# Design review of a minibinder against YofM

A phenylalanine ends the target chain, UPF0122 protein YofM, just past a run of glutamates, and it marked one edge of the site occupied by a 72-residue helical minibinder. All structures and outcomes here were computed, so experiments might show otherwise.

Target sequence: MEIEKTNRMNTLFEFYATLLTDKQMNYIELYYADDYSLAEIAEEFNISRQAVYDNIKRTEKVLESYEEKLHLFSNYVVRNQLLEELMKKYSTDQYLITKLQEIQQIDEEEF

Starting binder: MYFRFRALLRRAGRSEVDEAVLNSPEFRRFYSRHRRALRKAGISNSRDLQLAIINSPEFREFVARLRRELAQ

In silico complex, binder last:
Amino acid sequence: MEIEKTNRMNTLFEFYATLLTDKQMNYIELYYADDYSLAEIAEEFNISRQAVYDNIKRTEKVLESYEEKLHLFSNYVVRNQLLEELMKKYSTDQYLITKLQEIQQIDEEEF
Amino acid sequence: MYFRFRALLRRAGRSEVDEAVLNSPEFRRFYSRHRRALRKAGISNSRDLQLAIINSPEFREFVARLRRELAQ
């Protein structure tokens, strides 16, 4: 099933978008975020469906390579789990909650 | 998924858009359809597409309707 793949690709391209070329970004975003078919993308850019597919597959490998080296997504998941745990445990300490939320927002400002 | 969208919702104080809504197939269909429509209307930047959705009355109506359906 493609649902988990779609979710992963949408997640990785959000973390690594600034490292992609405009072409890489356009095709993968249309395919995974906008649910365009390969045929629709091919018509939009006046190229073959195979060329679209090949570009998307190369971009998927590039995104996985960035994640394997940089771990921005996997680190974000663990960091947020820990932050959520702390915010739950210390929920009545408003100063601490505010600081934990500020930490949580650091990566999100980069999107 | 939708990490930037979730972050934008949090900054806007939209806590009614919760995990039940965001993980629903109804939300995925709404999201992709509206991104396509906005892109055809000339908005090409992904962050701008997301903000346009978040601030739209159509999205507010969609969330309110879906939350009522999920609460049944």

In the binder's helix 1, Phe3 lay against target Thr11, Phe15, Phe73, Tyr76 and the terminal Phe111, while Arg10 and Arg11 paired with target Glu108 and Glu109. In helix 3, Arg28, Arg35, Arg36 and Arg39 faced an acidic surface made of target Glu29, Asp34, Asp35 and Glu40.

## The arginines of helices 1 and 3

The first variant, Arg10→Asn, Arg11→Tyr and Arg35→Pro, greatly underperformed the starting design in silico. It gave up salt bridges to target Glu108, Glu109, Glu29 and Asp34, and put proline, a helix breaker, into helix 3. No reliable complex emerged, so lost charge pairing and a distorted helix both remained possible causes.

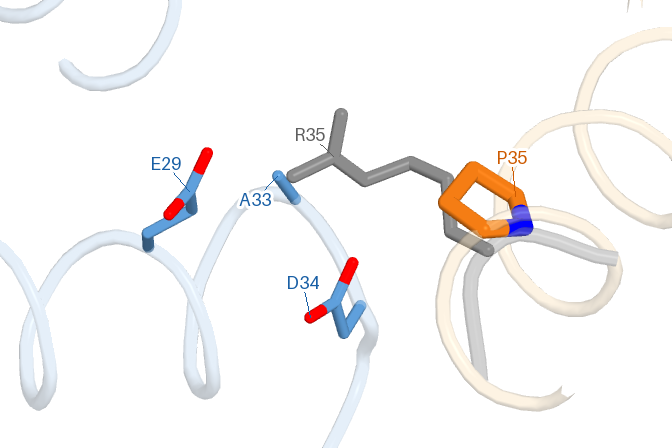
Arg35→Pro is overlaid on the earlier pose, with the old side chain gray, the new one orange and target Glu29, Ala33 and Asp34 blue. In every panel, a dashed line is a polar contact in that particular model; the text goes by what most predictions agree on, which may be fewer bonds.

Arg10→His, Arg39→Asp and Gln50→Tyr were together predicted to be harmful. Binder Arg39 had rested on target Leu30 and paired with Glu29 and Asp34, which would probably repel an aspartate. Histidine, mostly uncharged, was also an unlikely replacement opposite target Glu108. The variant's placement was too uncertain to check either idea.

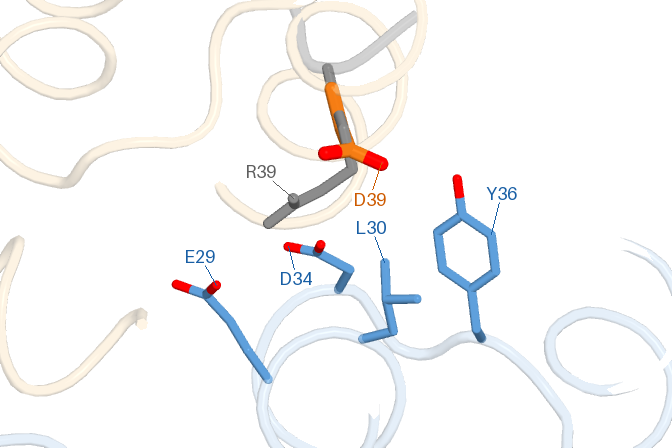
Arg39→Asp is overlaid on the earlier pose near target Glu29, Leu30 and Asp34.

Phe3→Thr, Arg11→Met and Arg35→His gave a poorer predicted binder than the start, with no dependable binding geometry. Small, polar threonine presumably covered little of the target's aromatic patch around Phe15 and Tyr76, while the other substitutions withdrew positive charge from target Glu109, Glu29 and Asp34.

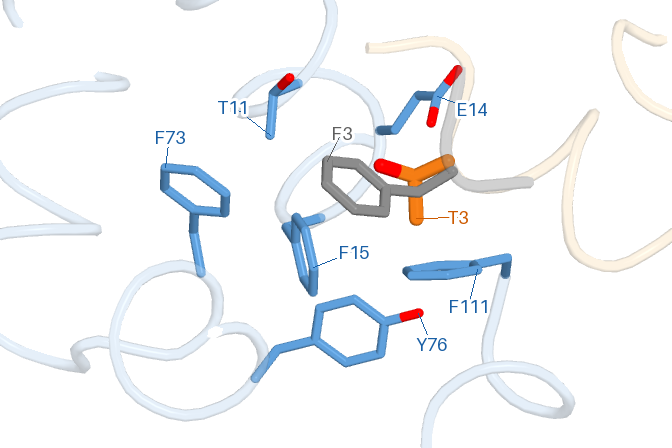
Phe3→Thr is overlaid on the earlier pose among target Phe15, Phe73, Tyr76 and Phe111.

## The binder's N-terminus and the aromatic patch

Tyr2→Phe, Phe3→Ile and Ser15→Thr outperformed the start in silico and became the current lead. In the binder's opening loop, Tyr2 had only grazed target Glu14, whereas Phe2 made a backbone hydrogen bond to it. Binder Ile3 kept target Phe15 and Tyr76 and reached Glu108, giving up Thr11, Phe73 and Phe111. Binder Arg4 gained a hydrogen bond to the target's Glu14 backbone, and loop position 15 stayed off the interface. The smaller isoleucine may have let this segment settle against the target, though its effect was not isolated.

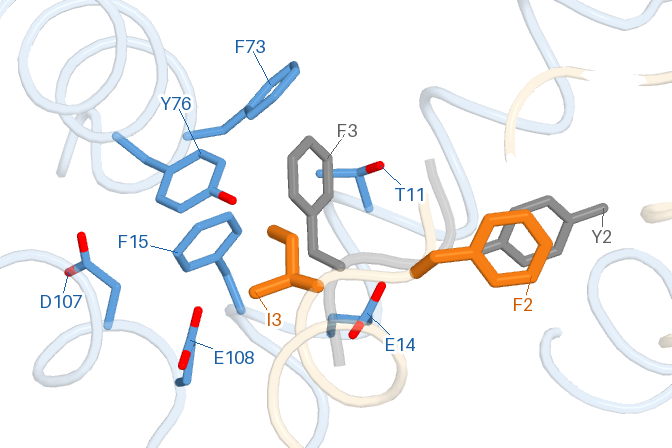
Phe3→Ile and Tyr2→Phe are shown with target Glu14, Phe15, Tyr76 and Glu108.

The combination of Phe2→Tyr, Arg4→Ala and Arg35→Lys was computed to be unfavorable. Binder Arg4, in helix 1, had lain against target Phe111, a contact alanine was probably too short to keep. Lysine preserved the charge facing target Glu29 and Asp34 but lacked arginine's broad hydrogen-bonding group. The new contacts could not be assigned with confidence.

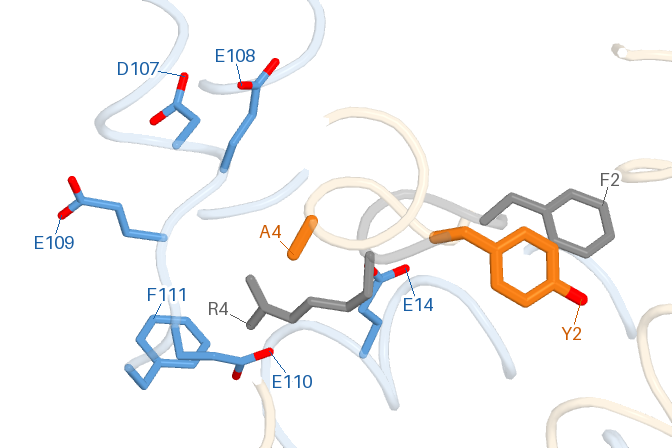
Arg4→Ala and Phe2→Tyr are shown near target Glu14, Glu108 and Phe111.

With Phe2→Val, Ile3→Phe and Arg4→Phe, the design underperformed the current lead in silico. All the replaced residues had made backbone hydrogen bonds to target Glu14. Adjacent aromatic rings might have crowded that arrangement, but there was no trustworthy structure to show it.

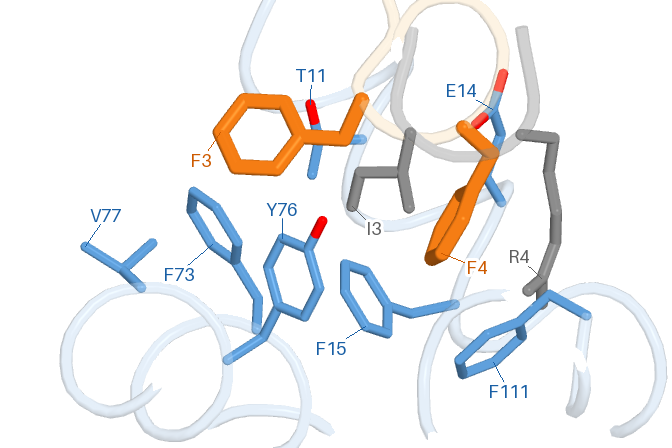
Ile3→Phe and Arg4→Phe appear beside target Glu14, Phe15, Tyr76 and Phe111.

## Helix 3 and the surface beneath it

Phe2→Tyr, Ala7→Val and Arg36→Ser were predicted to destabilize the complex. Binder Arg36 had stretched across target Asp34 and Tyr36 to pair with Glu40. Serine hardly reached the nearer residues and lost the salt bridge, suggesting that length and charge mattered here. Binder Tyr2 again only brushed target Glu14, and binder Met1 lost target Asn10 and Thr11. Valine at position 7 met target Glu108 as alanine had.

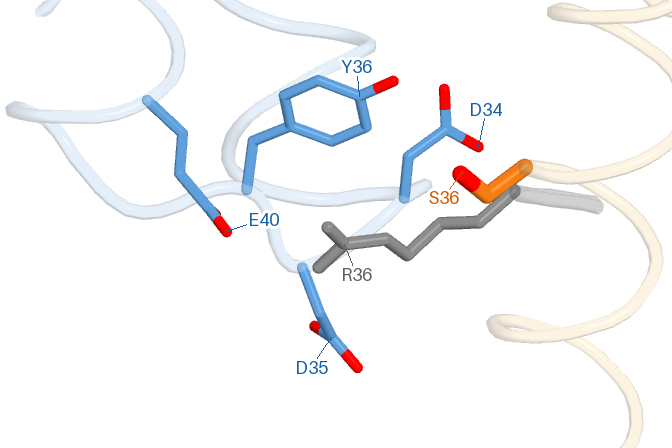
Arg36→Ser is shown with target Asp34, Asp35, Tyr36 and Glu40.

Arg28→Leu, Arg29→His and Leu49→Met produced a better predicted binder and were carried forward. Binder Arg28 had bonded to target Asp35 and the Tyr32 backbone, while leucine lay against target Ile3 and Thr6 instead. Binder Pro25 also met target Ile3, binder Arg35 met target Ala33, and the binder's own Ile3 reached target Phe111. Positions 29 and 49 made no lasting target contact. The new nonpolar packing plausibly outweighed the polar losses, which included the salt bridge from binder Arg39 to target Glu29.

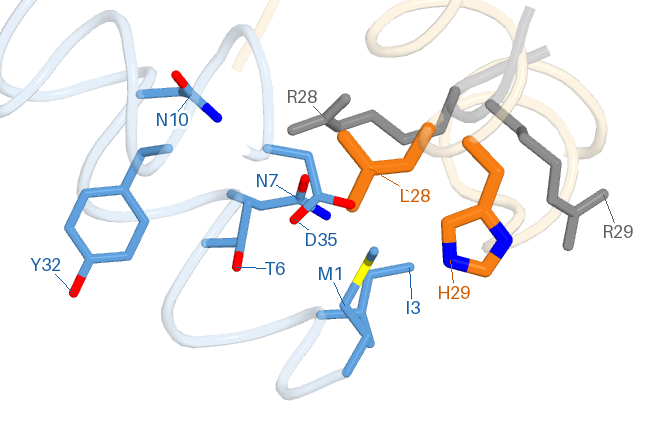
Arg28→Leu and Arg29→His are shown with target Ile3, Thr6, Tyr32 and Asp35.

Met1→Gln, Leu28→Met and Arg35→Val were computed to be strongly unfavorable, and the binder could not be placed reliably. Valine, a poor helix former, could not replace the salt bridges from Arg35 to target Glu29 and Asp34. The other substitutions may have disturbed the binder's backbone hydrogen bond to target Thr11 and its packing against target Ile3 and Thr6.

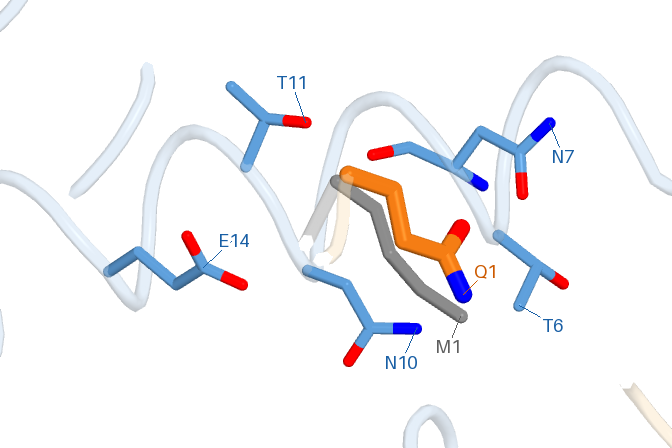
Binder Met1→Gln appears near target Asn7, Asn10 and Thr11.

## Binder positions 3 and 32

Ile3→Phe, Thr15→Pro and Ser32→Thr made a much poorer predicted binder. Binder Phe3 regained target Thr11 and Phe73 but lost Phe111. In helix 3, Ser32 had hydrogen-bonded to the backbone of target Ala33, whereas threonine only leaned on that residue. Binder Pro15 stayed clear of the target. These modest shifts did not explain so large a decline.

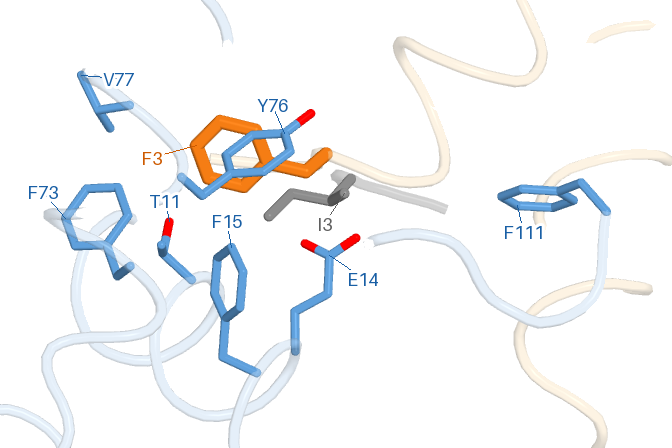
Binder Ile3→Phe is shown among target Thr11, Phe15, Phe73 and Tyr76.

A variant carrying Met1→Ser, Ile3→Phe and His29→Arg underperformed in silico. Binder Ser1 kept the backbone hydrogen bond to target Thr11 and touched Asn7, and position 29 remained out of contact. Binder Phe3 gained target Thr11 and Phe73 but lost Phe15 and the hydrogen bond to Glu14. The ring may have fitted less well than isoleucine despite its wider reach.

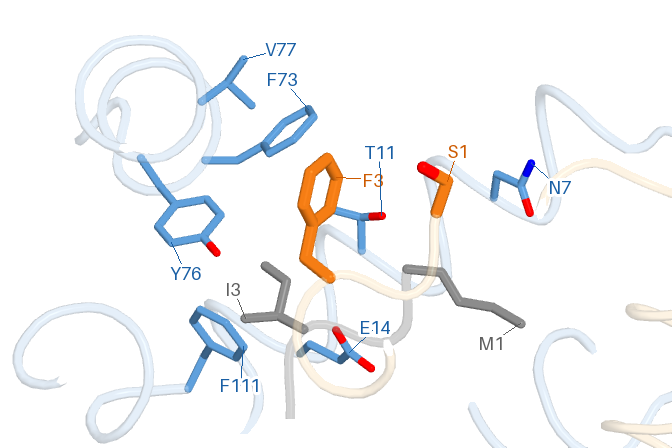
Binder Ile3→Phe and Met1→Ser appear with target Asn7, Thr11, Phe73 and Tyr76.

Asn23→Met, Ser32→Gln and Arg39→Val were predicted to be very harmful. Binder Val39 lost the packing against target Leu30 and the salt bridge to Asp34, a likely cost on this acidic surface. The longer Gln32 moved its hydrogen bond from the backbone of target Ala33 to that of Tyr32 and rested on Asp35. Met23, in the binder's helix 2, only skimmed target Asn7.

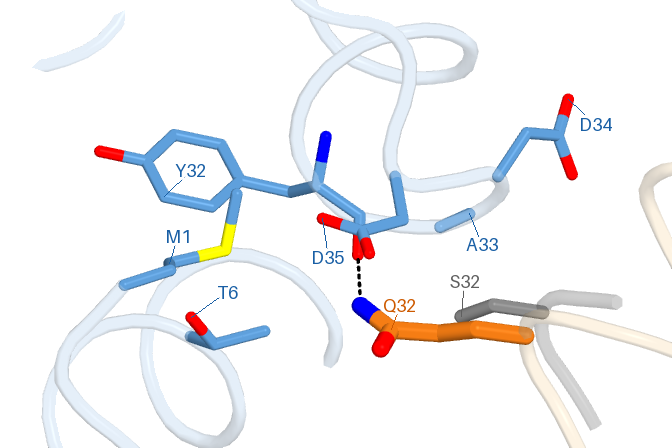
Ser32→Gln is shown beside target Tyr32, Ala33 and Asp35.

## Binder positions 4 and 28 and their neighbors

Arg4→Ile, Leu28→Met and Arg39→Asn were predicted to destabilize the complex severely, and no credible arrangement was found. Asparagine removed the charge opposite target Asp34. Isoleucine, branched near the backbone, may have suited target Phe111 less than arginine's flexible stem, and methionine may have fitted target Ile3 less snugly than leucine.

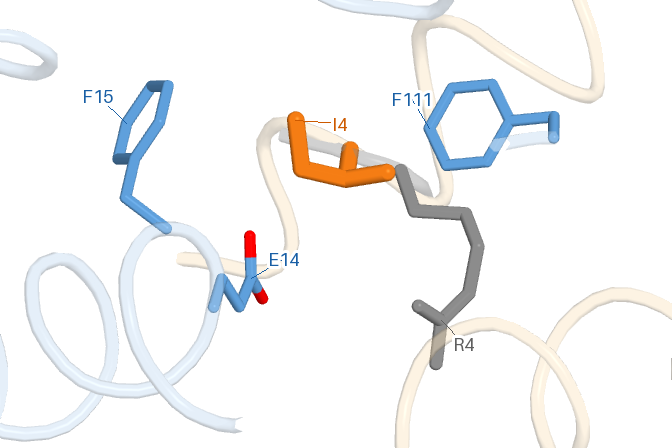
Arg4→Ile is shown with target Glu14, Phe15 and Phe111.

Ile3→Val, Leu28→Gln and Ser32→Ala yielded a poorer predicted binder. Valine, a carbon smaller, held target Phe15 and Tyr76 but missed Phe111, while polar Gln28 kept target Thr6 but lost target Ile3. Binder Ala32 lay against target Asp34 in place of serine's hydrogen bond to Ala33. Reduced hydrophobic contact at positions 3 and 28 was a reasonable explanation.

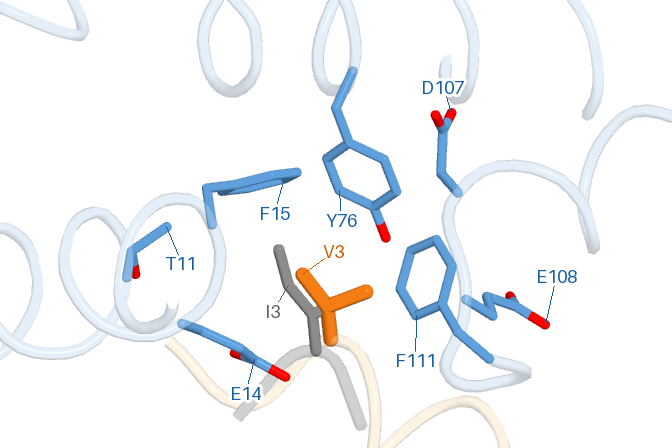
Binder Ile3→Val appears among target Phe15, Tyr76 and Phe111.

Together, Arg4→Phe, Glu19→Asp and Leu28→His were computed to be unfavorable. Binder Phe4 touched target Glu14 and Phe111 without the hydrogen bonds Arg4 had made to them. His28 kept target Ile3 but lost Thr6, and binder Ser32 lost its bond to target Ala33. Position 19, in helix 2, lay away from the target, so these losses seemed the likelier cause.

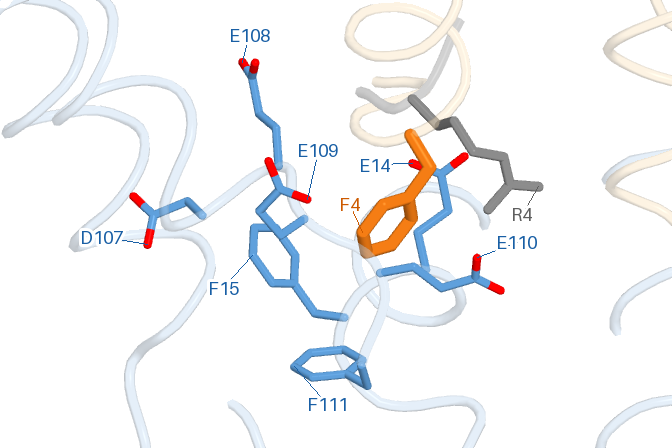
Arg4→Phe is shown near target Glu14, Phe15 and Phe111.

## Helix 4 and the adjoining interface

Leu28→His, Ser46→Leu and Asn55→Arg underperformed the current lead by a wide margin in silico. Histidine replaced the leucine lying against target Ile3 and Thr6. In the binder's helix 4, Ser46 had sat at the fringe of target Glu29, perhaps a poor setting for a larger nonpolar group, and Asn55 had made no persistent contact. Without a reliable structure, the cause stayed open.

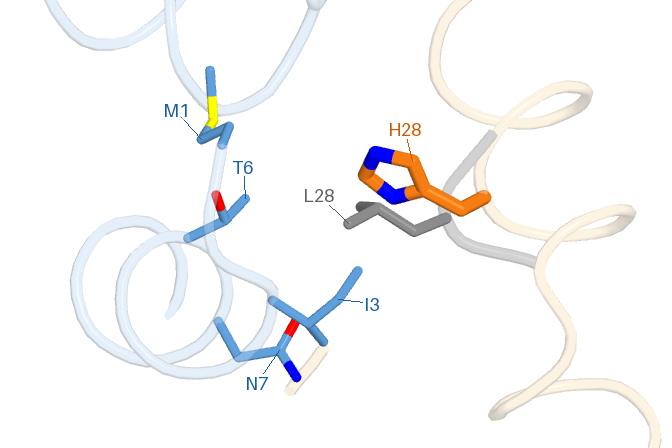
Leu28→His is shown with target Met1, Ile3, Thr6 and Asn7.

Arg4→Met, Ser32→Ala and Gln50→His were predicted to be very helpful and gave a new lead. Binder Met4 kept the backbone hydrogen bond to target Glu14 and the packing against Phe111, though not the bond to the Phe111 backbone. Ala32 traded its predecessor's hydrogen bond for contact with target Asp34, and His50 stayed off the interface. Binder Phe2 now reached target Phe13 and Ala33, binder Met1 shifted its backbone bond from target Thr11 to Asn7, and binder Leu28 lost target Thr6. A flexible methionine and a small alanine may have allowed closer seating, but Ala32 had also appeared in a losing variant, and no substitution could be credited alone.

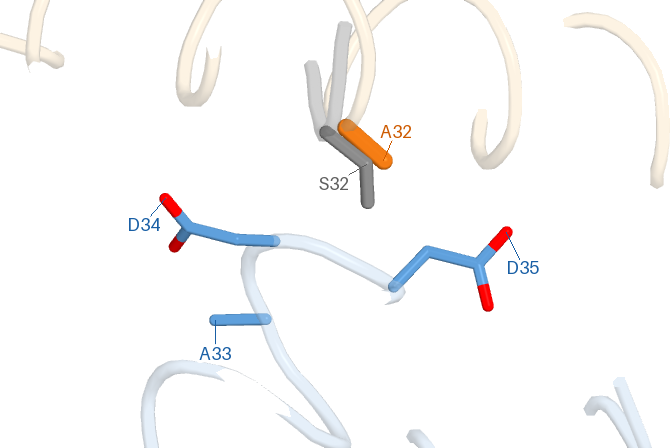
Ser32→Ala is shown beside target Ala33, Asp34 and Asp35.

## The whole interface

That last variant was the best overall and a far better predicted binder than the start. It carried Tyr2→Phe, Phe3→Ile, Arg4→Met, Ser15→Thr, Arg28→Leu, Arg29→His, Ser32→Ala, Leu49→Met and Gln50→His.

Final binder: MFIMFRALLRRAGRTEVDEAVLNSPEFLHFYARHRRALRKAGISNSRDMHLAIINSPEFREFVARLRRELAQ

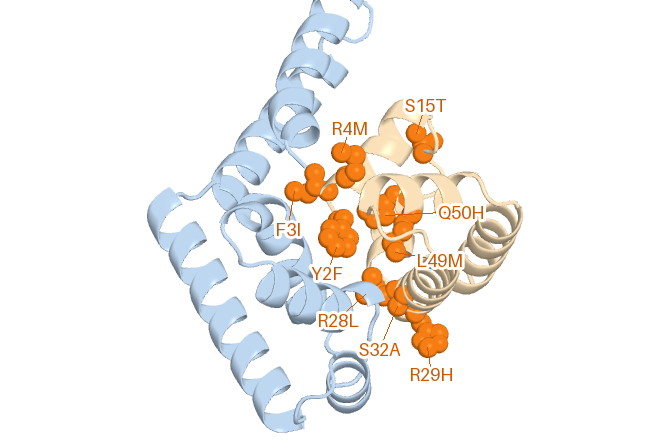
The final complex is shown with the target pale blue, the binder pale orange and side chains that differ from the start as orange spheres.

Because substitutions always came in groups, the preferences of single positions were inferred. At the binder's N-terminus, the predictions favored nonpolar side chains and backbone hydrogen bonds to target Glu14. That meant phenylalanine at position 2 against target Phe13 and Ala33, isoleucine at 3 against Phe15, Tyr76 and Phe111, and a long, unbranched methionine at 4 against Phe111. In helix 3, they favored leucine at 28 against target Ile3 and a small residue at 32.

Around this packing, the predictions favored keeping binder Arg10 and Arg11 opposite target Glu108 and Glu109, and binder Arg35, Arg36 and Arg39 opposite target Glu29, Asp34 and Glu40. Every variant that replaced one of these arginines fell behind. The predictions also disfavored variants with tyrosine or valine at position 2; phenylalanine, valine or threonine at 3; alanine, isoleucine or phenylalanine at 4; methionine or a polar residue at 28; threonine or glutamine at 32; or leucine at 46.